# A nanobody against a DUF6950 domain protein

The starting design is a nanobody (VHH) that lies across the strands of its target, a DUF6950 domain-containing protein from Rhodobacterales.

Target sequence: MTIAPERRPDWRERLRTYVLSNLSVPFRPGQHDCALFVAGAVREMTGHDFGKGWRGKYRSIKAGEALAQERGYDDHEAIFSRHLDPVEPSFARVGDVAAVETEAGTALGIVQGEAVYVLHVGGMAIVPREQMTRAYRV

Starting nanobody: EVQLVESGGGLVQPGGSLRLSCAASGYTVSTWSNGWYRQAPGKGREFVAAILVGGSTFYADSVKGRFTISRDNSKNTVYLQMNSLRAEDTAVYYCAAIPVPRSLRFYWGQGTQVTVSS

This is the structural model for those sequences.
Amino acid sequence: MTIAPERRPDWRERLRTYVLSNLSVPFRPGQHDCALFVAGAVREMTGHDFGKGWRGKYRSIKAGEALAQERGYDDHEAIFSRHLDPVEPSFARVGDVAAVETEAGTALGIVQGEAVYVLHVGGMAIVPREQMTRAYRV
Amino acid sequence: EVQLVESGGGLVQPGGSLRLSCAASGYTVSTWSNGWYRQAPGKGREFVAAILVGGSTFYADSVKGRFTISRDNSKNTVYLQMNSLRAEDTAVYYCAAIPVPRSLRFYWGQGTQVTVSS
Repeated sequence: MTIAPERRPDWRERLRTYVLSNLSVPFRPGQHDCALFVAGAVREMTGHDFGKGWRGKYRSIKAGEALAQERGYDDHEAIFSRHLDPVEPSFARVGDVAAVETEAGTALGIVQGEAVYVLHVGGMAIVPREQMTRAYRV
Repeated sequence: EVQLVESGGGLVQPGGSLRLSCAASGYTVSTWSNGWYRQAPGKGREFVAAILVGGSTFYADSVKGRFTISRDNSKNTVYLQMNSLRAEDTAVYYCAAIPVPRSLRFYWGQGTQVTVSS
């Protein structure tokens, strides 16, 4: 596993500003989707960009899944789970990466206290933290 | 069938107040996440407020302190109290429901117009 990125001293304000600026940005696979929203949040907090090399490389959810498989990832969660240490959901904190299981598959989000913020096709979903099934330390 | 019907929009002067209602059917409002979103002409749909299953509330910074989301479980209705309205609050306001944990699918109402002008 690669070395986990470290948070910047001002990560709280950077994350807050990033999340707020994304509340009205529409879902666009390959530009602004649940995985790329998470990658941008991690980049703001740490400077490390898990979304590098992905932005602009696909234009549908299905194409993004195919690209992940081509690059040796089982899914978009693996882009984060391969490089970040797992943490029990009950110990997840603000800024950690969360996975939320749905009937349509796994959605990724950012922990924000009592909730997980998940960019979904309808917009930014505010999900109870109790719904995350896996978490990864940032 | 999940249905959400918004009401309470209208024309109001800056500094005024409105209360939006979202009458829900086909689910119990206390068992899903519910929220309010708005869309100004030519812009994307913007998050305004949410109330989660446990009763916790969340707000966009632009409305924090002026808007309050609440619900009345006995009437199966979600509310948005909007105070100190500004011209930039002008938008169509949509009620939304998200059936967590099963799905992050949004169910939308038809929207109600709020216009803030002098």

Numbering is sequential along each chain, without an antibody scheme. Every structure and binding outcome here is a computed prediction, not a measurement.

Binder Phe47, Ala50, Leu52 and Phe58 gather around target Ile126, while binder Tyr37 hydrogen-bonds to the backbone of target Met124. CDR3 covers a patch that includes target Thr102, Glu103, His120, Val127 and Gln131. Each mutant is made from and compared with the reference, the best design so far.

## Hydrophobic contacts of CDR3 and CDR2

What does p.Val100Asp/p.Leu104Ile do in CDR3?

Result: Predicted affinity is far lower, and the reference stays. Binder Val100 ordinarily rests against target Val127 and Pro128, and binder Leu104 against target Thr102, Val118 and His120. The mutant cannot be placed reliably. A charge on a nonpolar patch is plausibly costly, but the two substitutions cannot be judged separately.

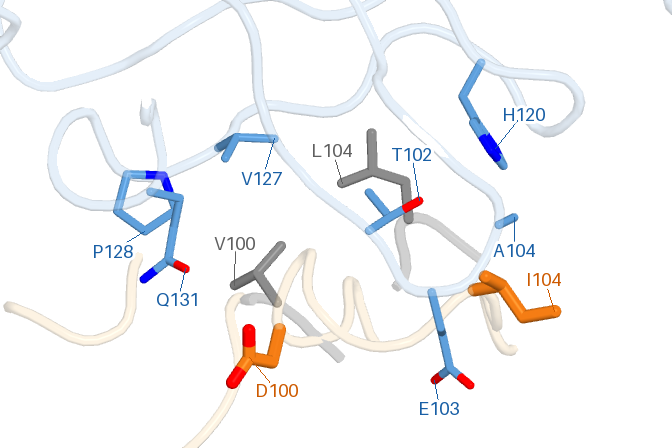
Substitutions p.Val100Asp/p.Leu104Ile are overlaid on the reference pose, with old side chains gray, new ones orange and target residues, including Thr102, His120, Val127 and Pro128, blue. Each close-up shows one of several predicted models, with close polar atoms joined by dashes; the text counts only contacts that most of the models share.

How does p.Leu52Arg fare in CDR2?

Result: This mutant has lower predicted affinity and is dropped. Binder Leu52 lies against target Ile126 and Pro128, neither of which can balance a charge. That may disfavor arginine, though its placement is uncertain.

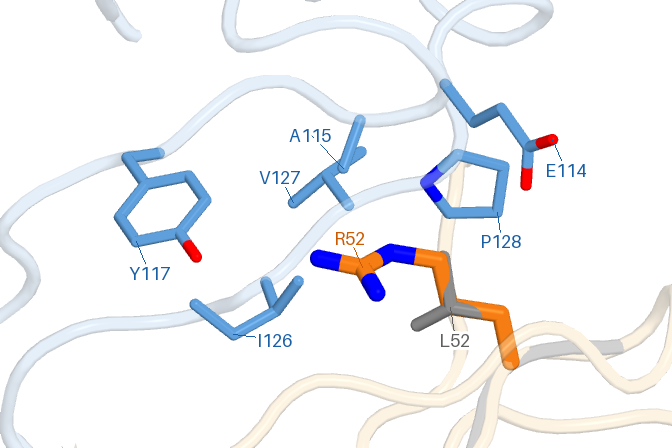
Substitution p.Leu52Arg is overlaid on the reference pose near target Glu114, Ile126 and Pro128.

What follows from p.Leu104Tyr in CDR3?

Result: Predicted affinity is lower, so leucine stays. Besides packing, binder Leu104 makes a backbone hydrogen bond to target His120. A larger, rigid ring may fit this site poorly, but no dependable structure emerges to show it.

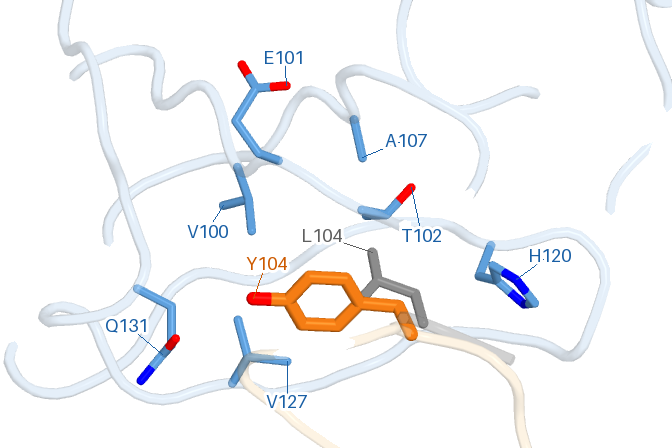
Substitution p.Leu104Tyr appears among target Val100, Thr102, His120 and Val127.

What is the effect of p.Phe58Ile in CDR2?

Result: The substitution lowers predicted affinity and is discarded. Binder Phe58 spans target Glu114, Ala115 and Ile126, a surface that smaller, branched isoleucine may cover less well. The mutant's own contacts are unresolved.

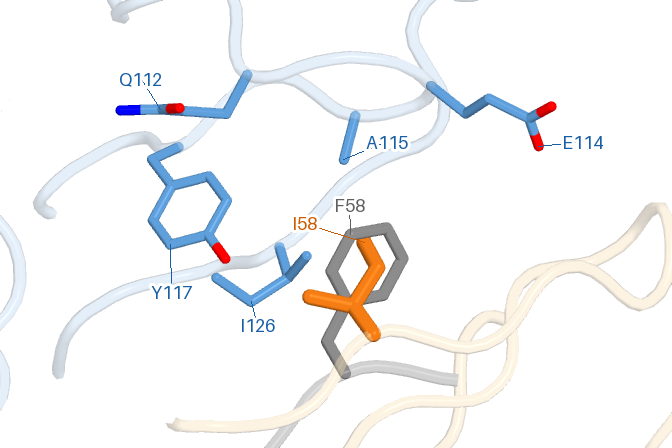
Substitution p.Phe58Ile is shown with target Glu114, Ala115, Tyr117 and Ile126.

## Around target Glu103 and Glu114

How does p.Ser103Arg in CDR3 compare with the reference?

Result: Predicted affinity is far higher, and this becomes the reference. Binder Ser103 only grazes target Thr102, whereas arginine lies along target Glu101 and Thr102 and hydrogen-bonds to the latter's backbone. A long, positive side chain probably suits this acidic stretch. Elsewhere, binder Ile98, Arg102 and Leu104 gain contacts with target Val127, Gln131 and Val100, respectively. Binder Ala50 and Leu52 ease away from target Ile126, and binder Asp61 loses its salt bridge to target Arg16.

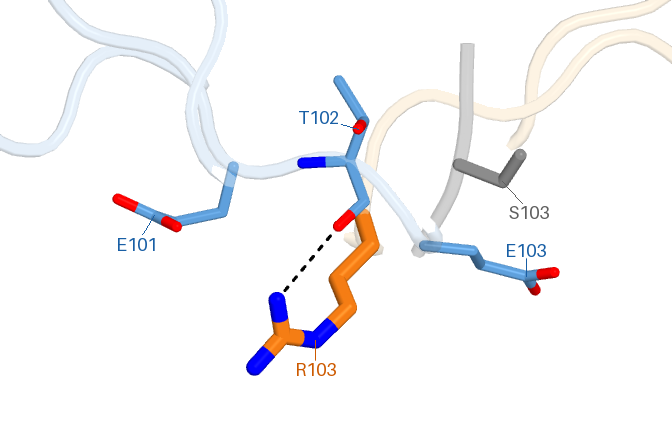
Substitution p.Ser103Arg is shown beside target Glu101, Thr102 and Glu103.

What happens with p.Tyr59Asp in CDR2?

Result: Predicted affinity is essentially unchanged, and the reference stands. Either side chain merely brushes target Leu23, which may explain why such different chemistry is tolerated. Binder Leu52 regains its packing against target Ile126 without evident benefit.

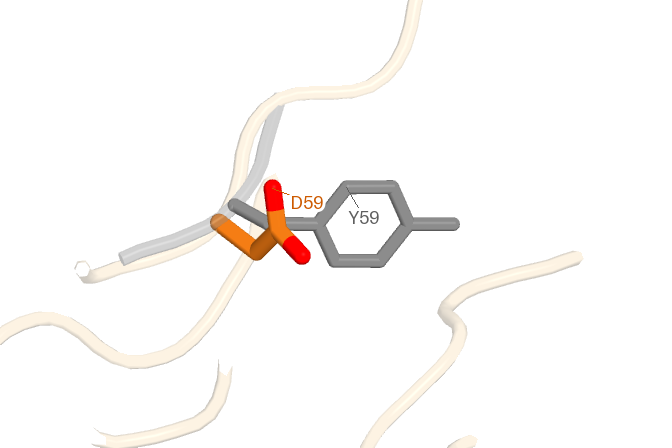
Substitution p.Tyr59Asp is shown with no target residue near enough to draw.

What does p.Phe58Trp do at the neighboring CDR2 position?

Result: Predicted affinity is lower, so phenylalanine remains. Tryptophan keeps the contacts with target Ala115, Tyr117 and Ile126, adds target Glu114 and hydrogen-bonds to target Tyr117. These contacts do not explain the decline: a fuller interface need not be a better one.

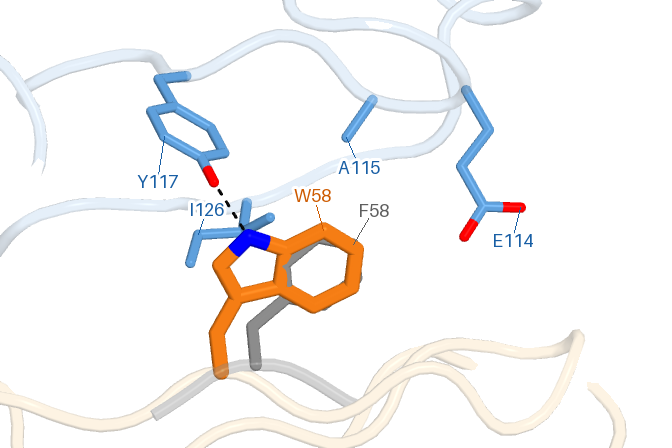
Substitution p.Phe58Trp appears with target Glu114, Ala115, Tyr117 and Ile126.

How does the design respond to p.Arg105Tyr in CDR3?

Result: The mutant is set aside with lower predicted affinity. Binder Arg105 both lies against target Glu103 and forms a salt bridge with it. Neutral tyrosine keeps only the packing, which suggests that the charge matters. Binder Leu104 also loses touch with target Val127.

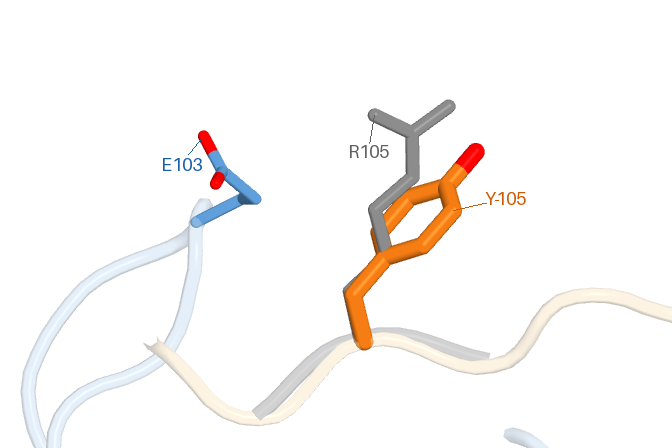
Substitution p.Arg105Tyr is shown beside target Glu103.

What comes of p.Leu52Thr/p.Arg102His, in CDR2 and CDR3?

Result: Predicted affinity is much lower, and neither substitution is kept. In the reference, binder Leu52 skims target Ala115 and Ile126, and binder Arg102 has a backbone hydrogen bond to target Gln131. With two changes and no trustworthy model of the complex, the cause remains open.

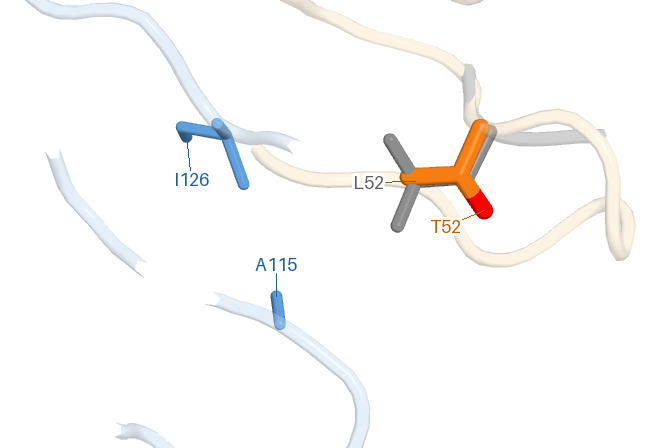
Substitution p.Leu52Thr appears with target Ala115 and Ile126.

What is the effect of p.Gly54Ser in CDR2?

Result: Higher predicted affinity makes this the reference. Binder Gly54 has no consistent partner, while serine's hydroxyl can reach target Glu114 and forms a hydrogen bond. A small donor facing a carboxylate is a likely reason for the gain. Binder Phe47 also adds a backbone hydrogen bond to target Ser24.

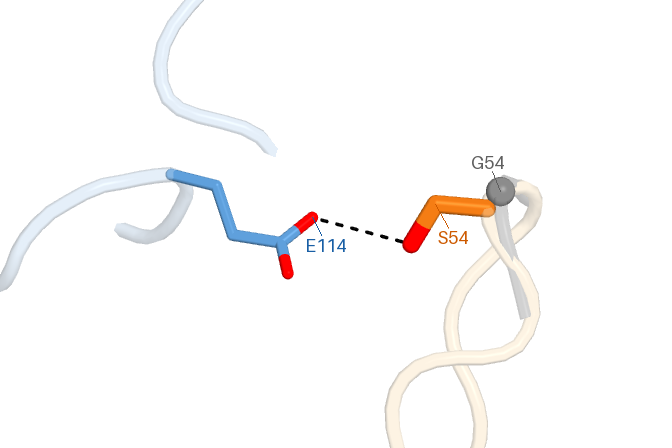
Substitution p.Gly54Ser is shown beside target Glu114.

## The loops around target Ile126 to Gln131

How does p.Ser33Thr/p.Pro99Arg/p.Val100Leu fare, spanning CDR1 and CDR3?

Result: Predicted affinity is higher, and all three enter the reference. Binder Pro99 hardly meets target Gln131, whereas Arg99 forms a salt bridge with target Glu103. Binder Leu100 keeps valine's contact with target Pro128 and reaches Gln131, while binder Thr33, like serine, only skims the strand around target Ile126. Binder Leu104 trades packing against target Val118, His120 and Ala125 for a backbone hydrogen bond with target Glu103. The new charge pair may help, but this mutant cannot assign credit.

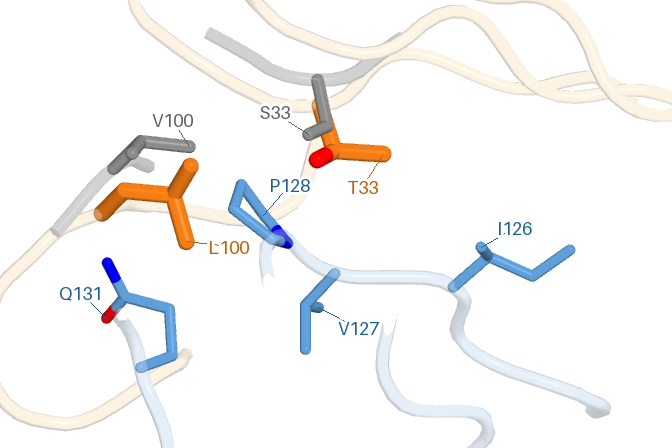
Substitutions p.Ser33Thr/p.Val100Leu appear with target Ile126, Val127, Pro128 and Gln131.

What does p.Arg99Asn do in CDR3?

Result: Predicted affinity is far lower, so arginine stays. The salt bridge to target Glu103 disappears. Binder Asn99 makes a backbone hydrogen bond to target Gln131 and binder Leu104 returns to target His120, but these do not compensate. This single substitution suggests that arginine's charge and reach matter here.

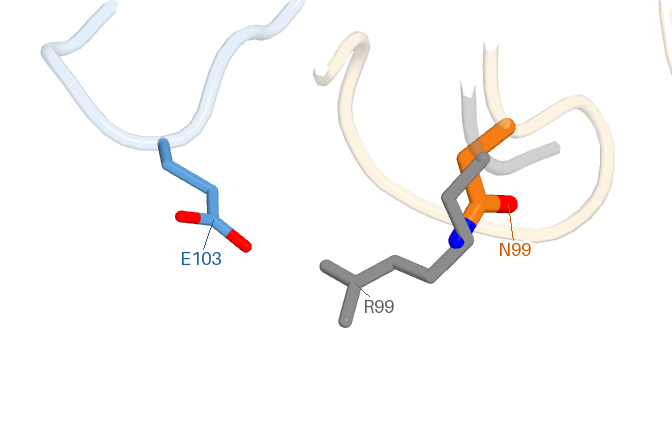
Substitution p.Arg99Asn is shown beside target Glu103.

What happens with p.Thr33Lys/p.Ser54His, in CDR1 and CDR2?

Result: The pair gives far lower predicted affinity and is dropped. Binder Thr33 sits lightly by target Ile126, Val127 and Pro128, and binder Ser54 hydrogen-bonds to target Glu114. Lysine may crowd the nonpolar strand, or histidine may spoil the bond. No reliable binding arrangement emerges to distinguish these possibilities.

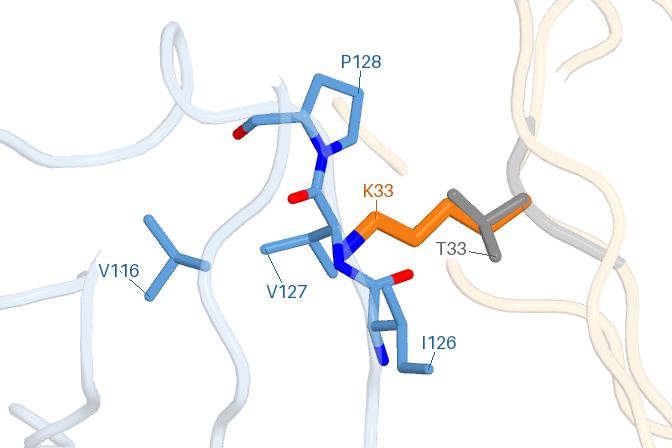
Substitution p.Thr33Lys is overlaid on the reference pose near target Val116, Ile126, Val127 and Pro128.

How does p.Val53Pro/p.Arg102Gly, in CDR2 and CDR3, compare?

Result: Predicted affinity is higher, and the mutant becomes the reference. Binder Val53 has no lasting contact, and Pro53 just brushes target Pro128. Binder Arg102 by now only grazes target Glu101 and Gln131, whereas Gly102 restores the backbone hydrogen bond to the latter. Binder Leu52 also gains target Val127. Proline restricts a backbone and glycine frees it, so either may act through loop shape.

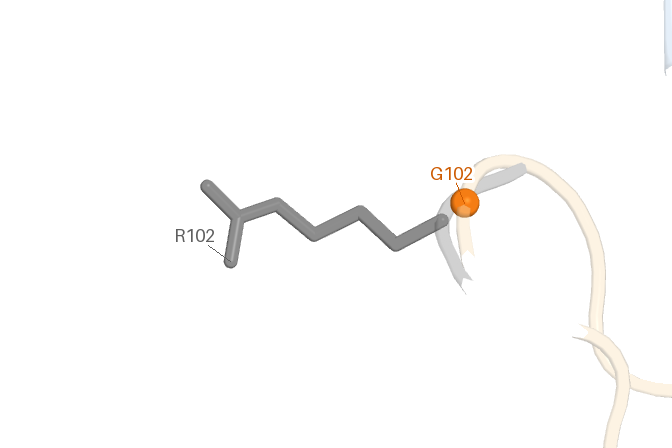
Substitution p.Arg102Gly is shown without target residues, none being close enough to draw.

## The CDR2 flank and the CDR3 tip

What follows from p.Phe58Tyr in CDR2?

Result: Predicted affinity holds about level, and phenylalanine is retained. Tyrosine preserves the packing against target Tyr117 and Ile126 and adds a hydrogen bond to target Glu114. Meanwhile, binder Leu52 shifts from target Glu114 and Val127 to Pro128. The new bond may only repay the cost of taking its partners out of water.

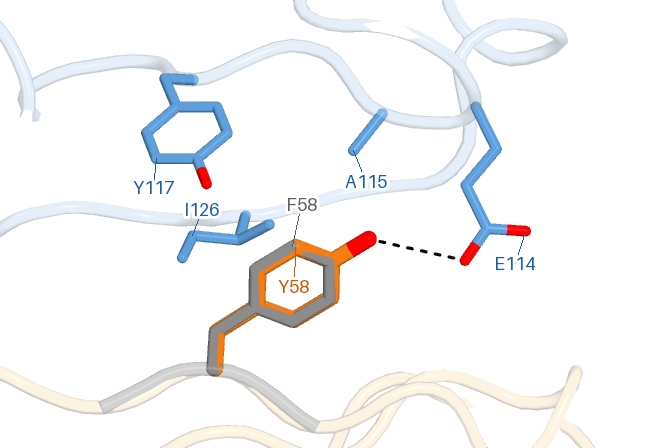
Substitution p.Phe58Tyr appears with target Glu114, Ala115, Tyr117 and Ile126.

What is the effect of p.Leu104Pro in CDR3?

Result: Predicted affinity is lower, and the reference stands. Binder Leu104 nestles among target Val100, Thr102, Val127 and Gln131, pairing its backbone with those of target Glu101 and Glu103. Proline keeps only the contacts with target Val100 and Glu103, consistent with its shorter reach and missing amide hydrogen. New contacts from binder Leu100 and Arg103 do not make up the difference.

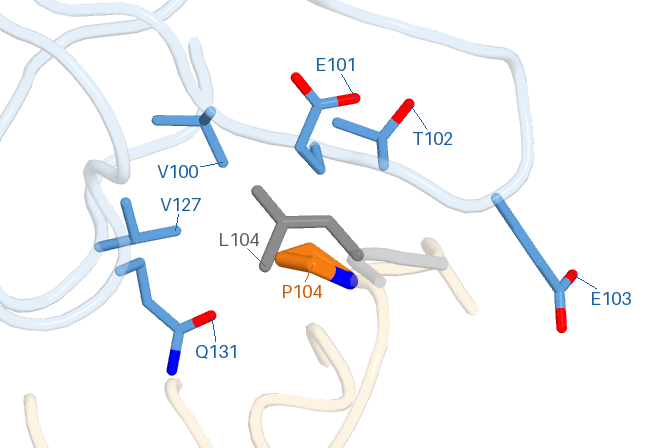
Substitution p.Leu104Pro is shown among target Val100, Glu101, Thr102, Glu103, Val127 and Gln131.

What does p.Leu100Gly/p.Pro101Trp do in CDR3?

Result: Predicted affinity is about the same, so the reference is kept. Binder Leu100 covers target Val127, Pro128 and Gln131, while glycine only grazes the last. Binder Pro101 brushes target Gln131, and tryptophan finds no steady partner. Binder Leu52 and Leu104 also lose some packing. Possibly offsetting this, binder Arg99 gains a backbone hydrogen bond to target Gln131, and binder Arg103 reaches target Glu103.

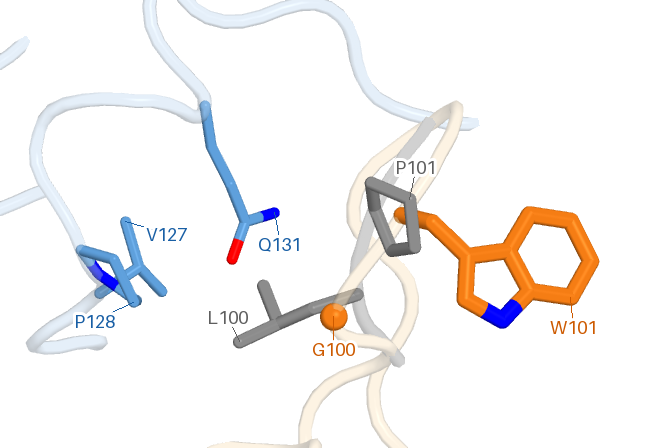
Substitutions p.Leu100Gly/p.Pro101Trp appear with target Val127, Pro128 and Gln131.

## The whole interface

The best design carries p.Ser33Thr/p.Val53Pro/p.Gly54Ser/p.Pro99Arg/p.Val100Leu/p.Arg102Gly/p.Ser103Arg. Its predicted affinity is far higher than the starting design's, and its interface is modelled with confidence.

Final nanobody: EVQLVESGGGLVQPGGSLRLSCAASGYTVSTWTNGWYRQAPGKGREFVAAILPSGSTFYADSVKGRFTISRDNSKNTVYLQMNSLRAEDTAVYYCAAIRLPGRLRFYWGQGTQVTVSS

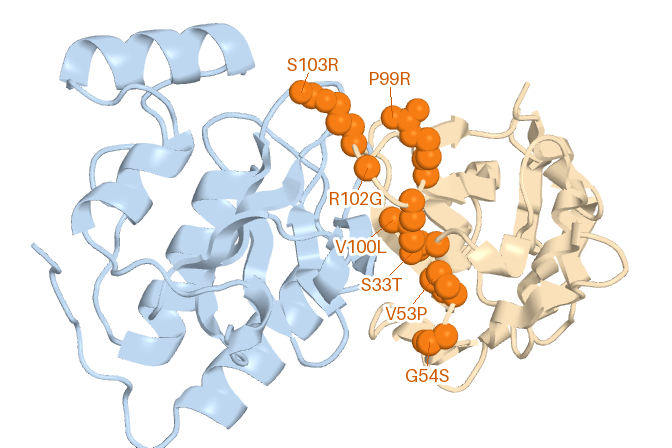
The final complex shows the target in pale blue and the binder in pale orange, with side chains that differ from the start as orange spheres.

The predictions favor a binder that covers the target's nonpolar strands and complements the glutamates beside them. Binder Phe47, Leu52 and a phenylalanine or tyrosine at 58 cover target Ile126, while binder Leu104 combines hydrophobic packing with backbone pairing. Binder Arg99 and Arg105 form salt bridges with target Glu103, and binder Arg103 lies along target Glu101 and Thr102. Small hydroxyl side chains at binder 54 and 56 hydrogen-bond to target Glu114.

The predictions disfavor neutral replacements at binder 99 or 105, arginine at 52, isoleucine or tryptophan at 58, and tyrosine or proline at 104. Charges at binder 33 and 100 also look risky, although each is tested only within a pair. Binder 59 appears tolerant, as do 100 and 101 when changed together to glycine and tryptophan.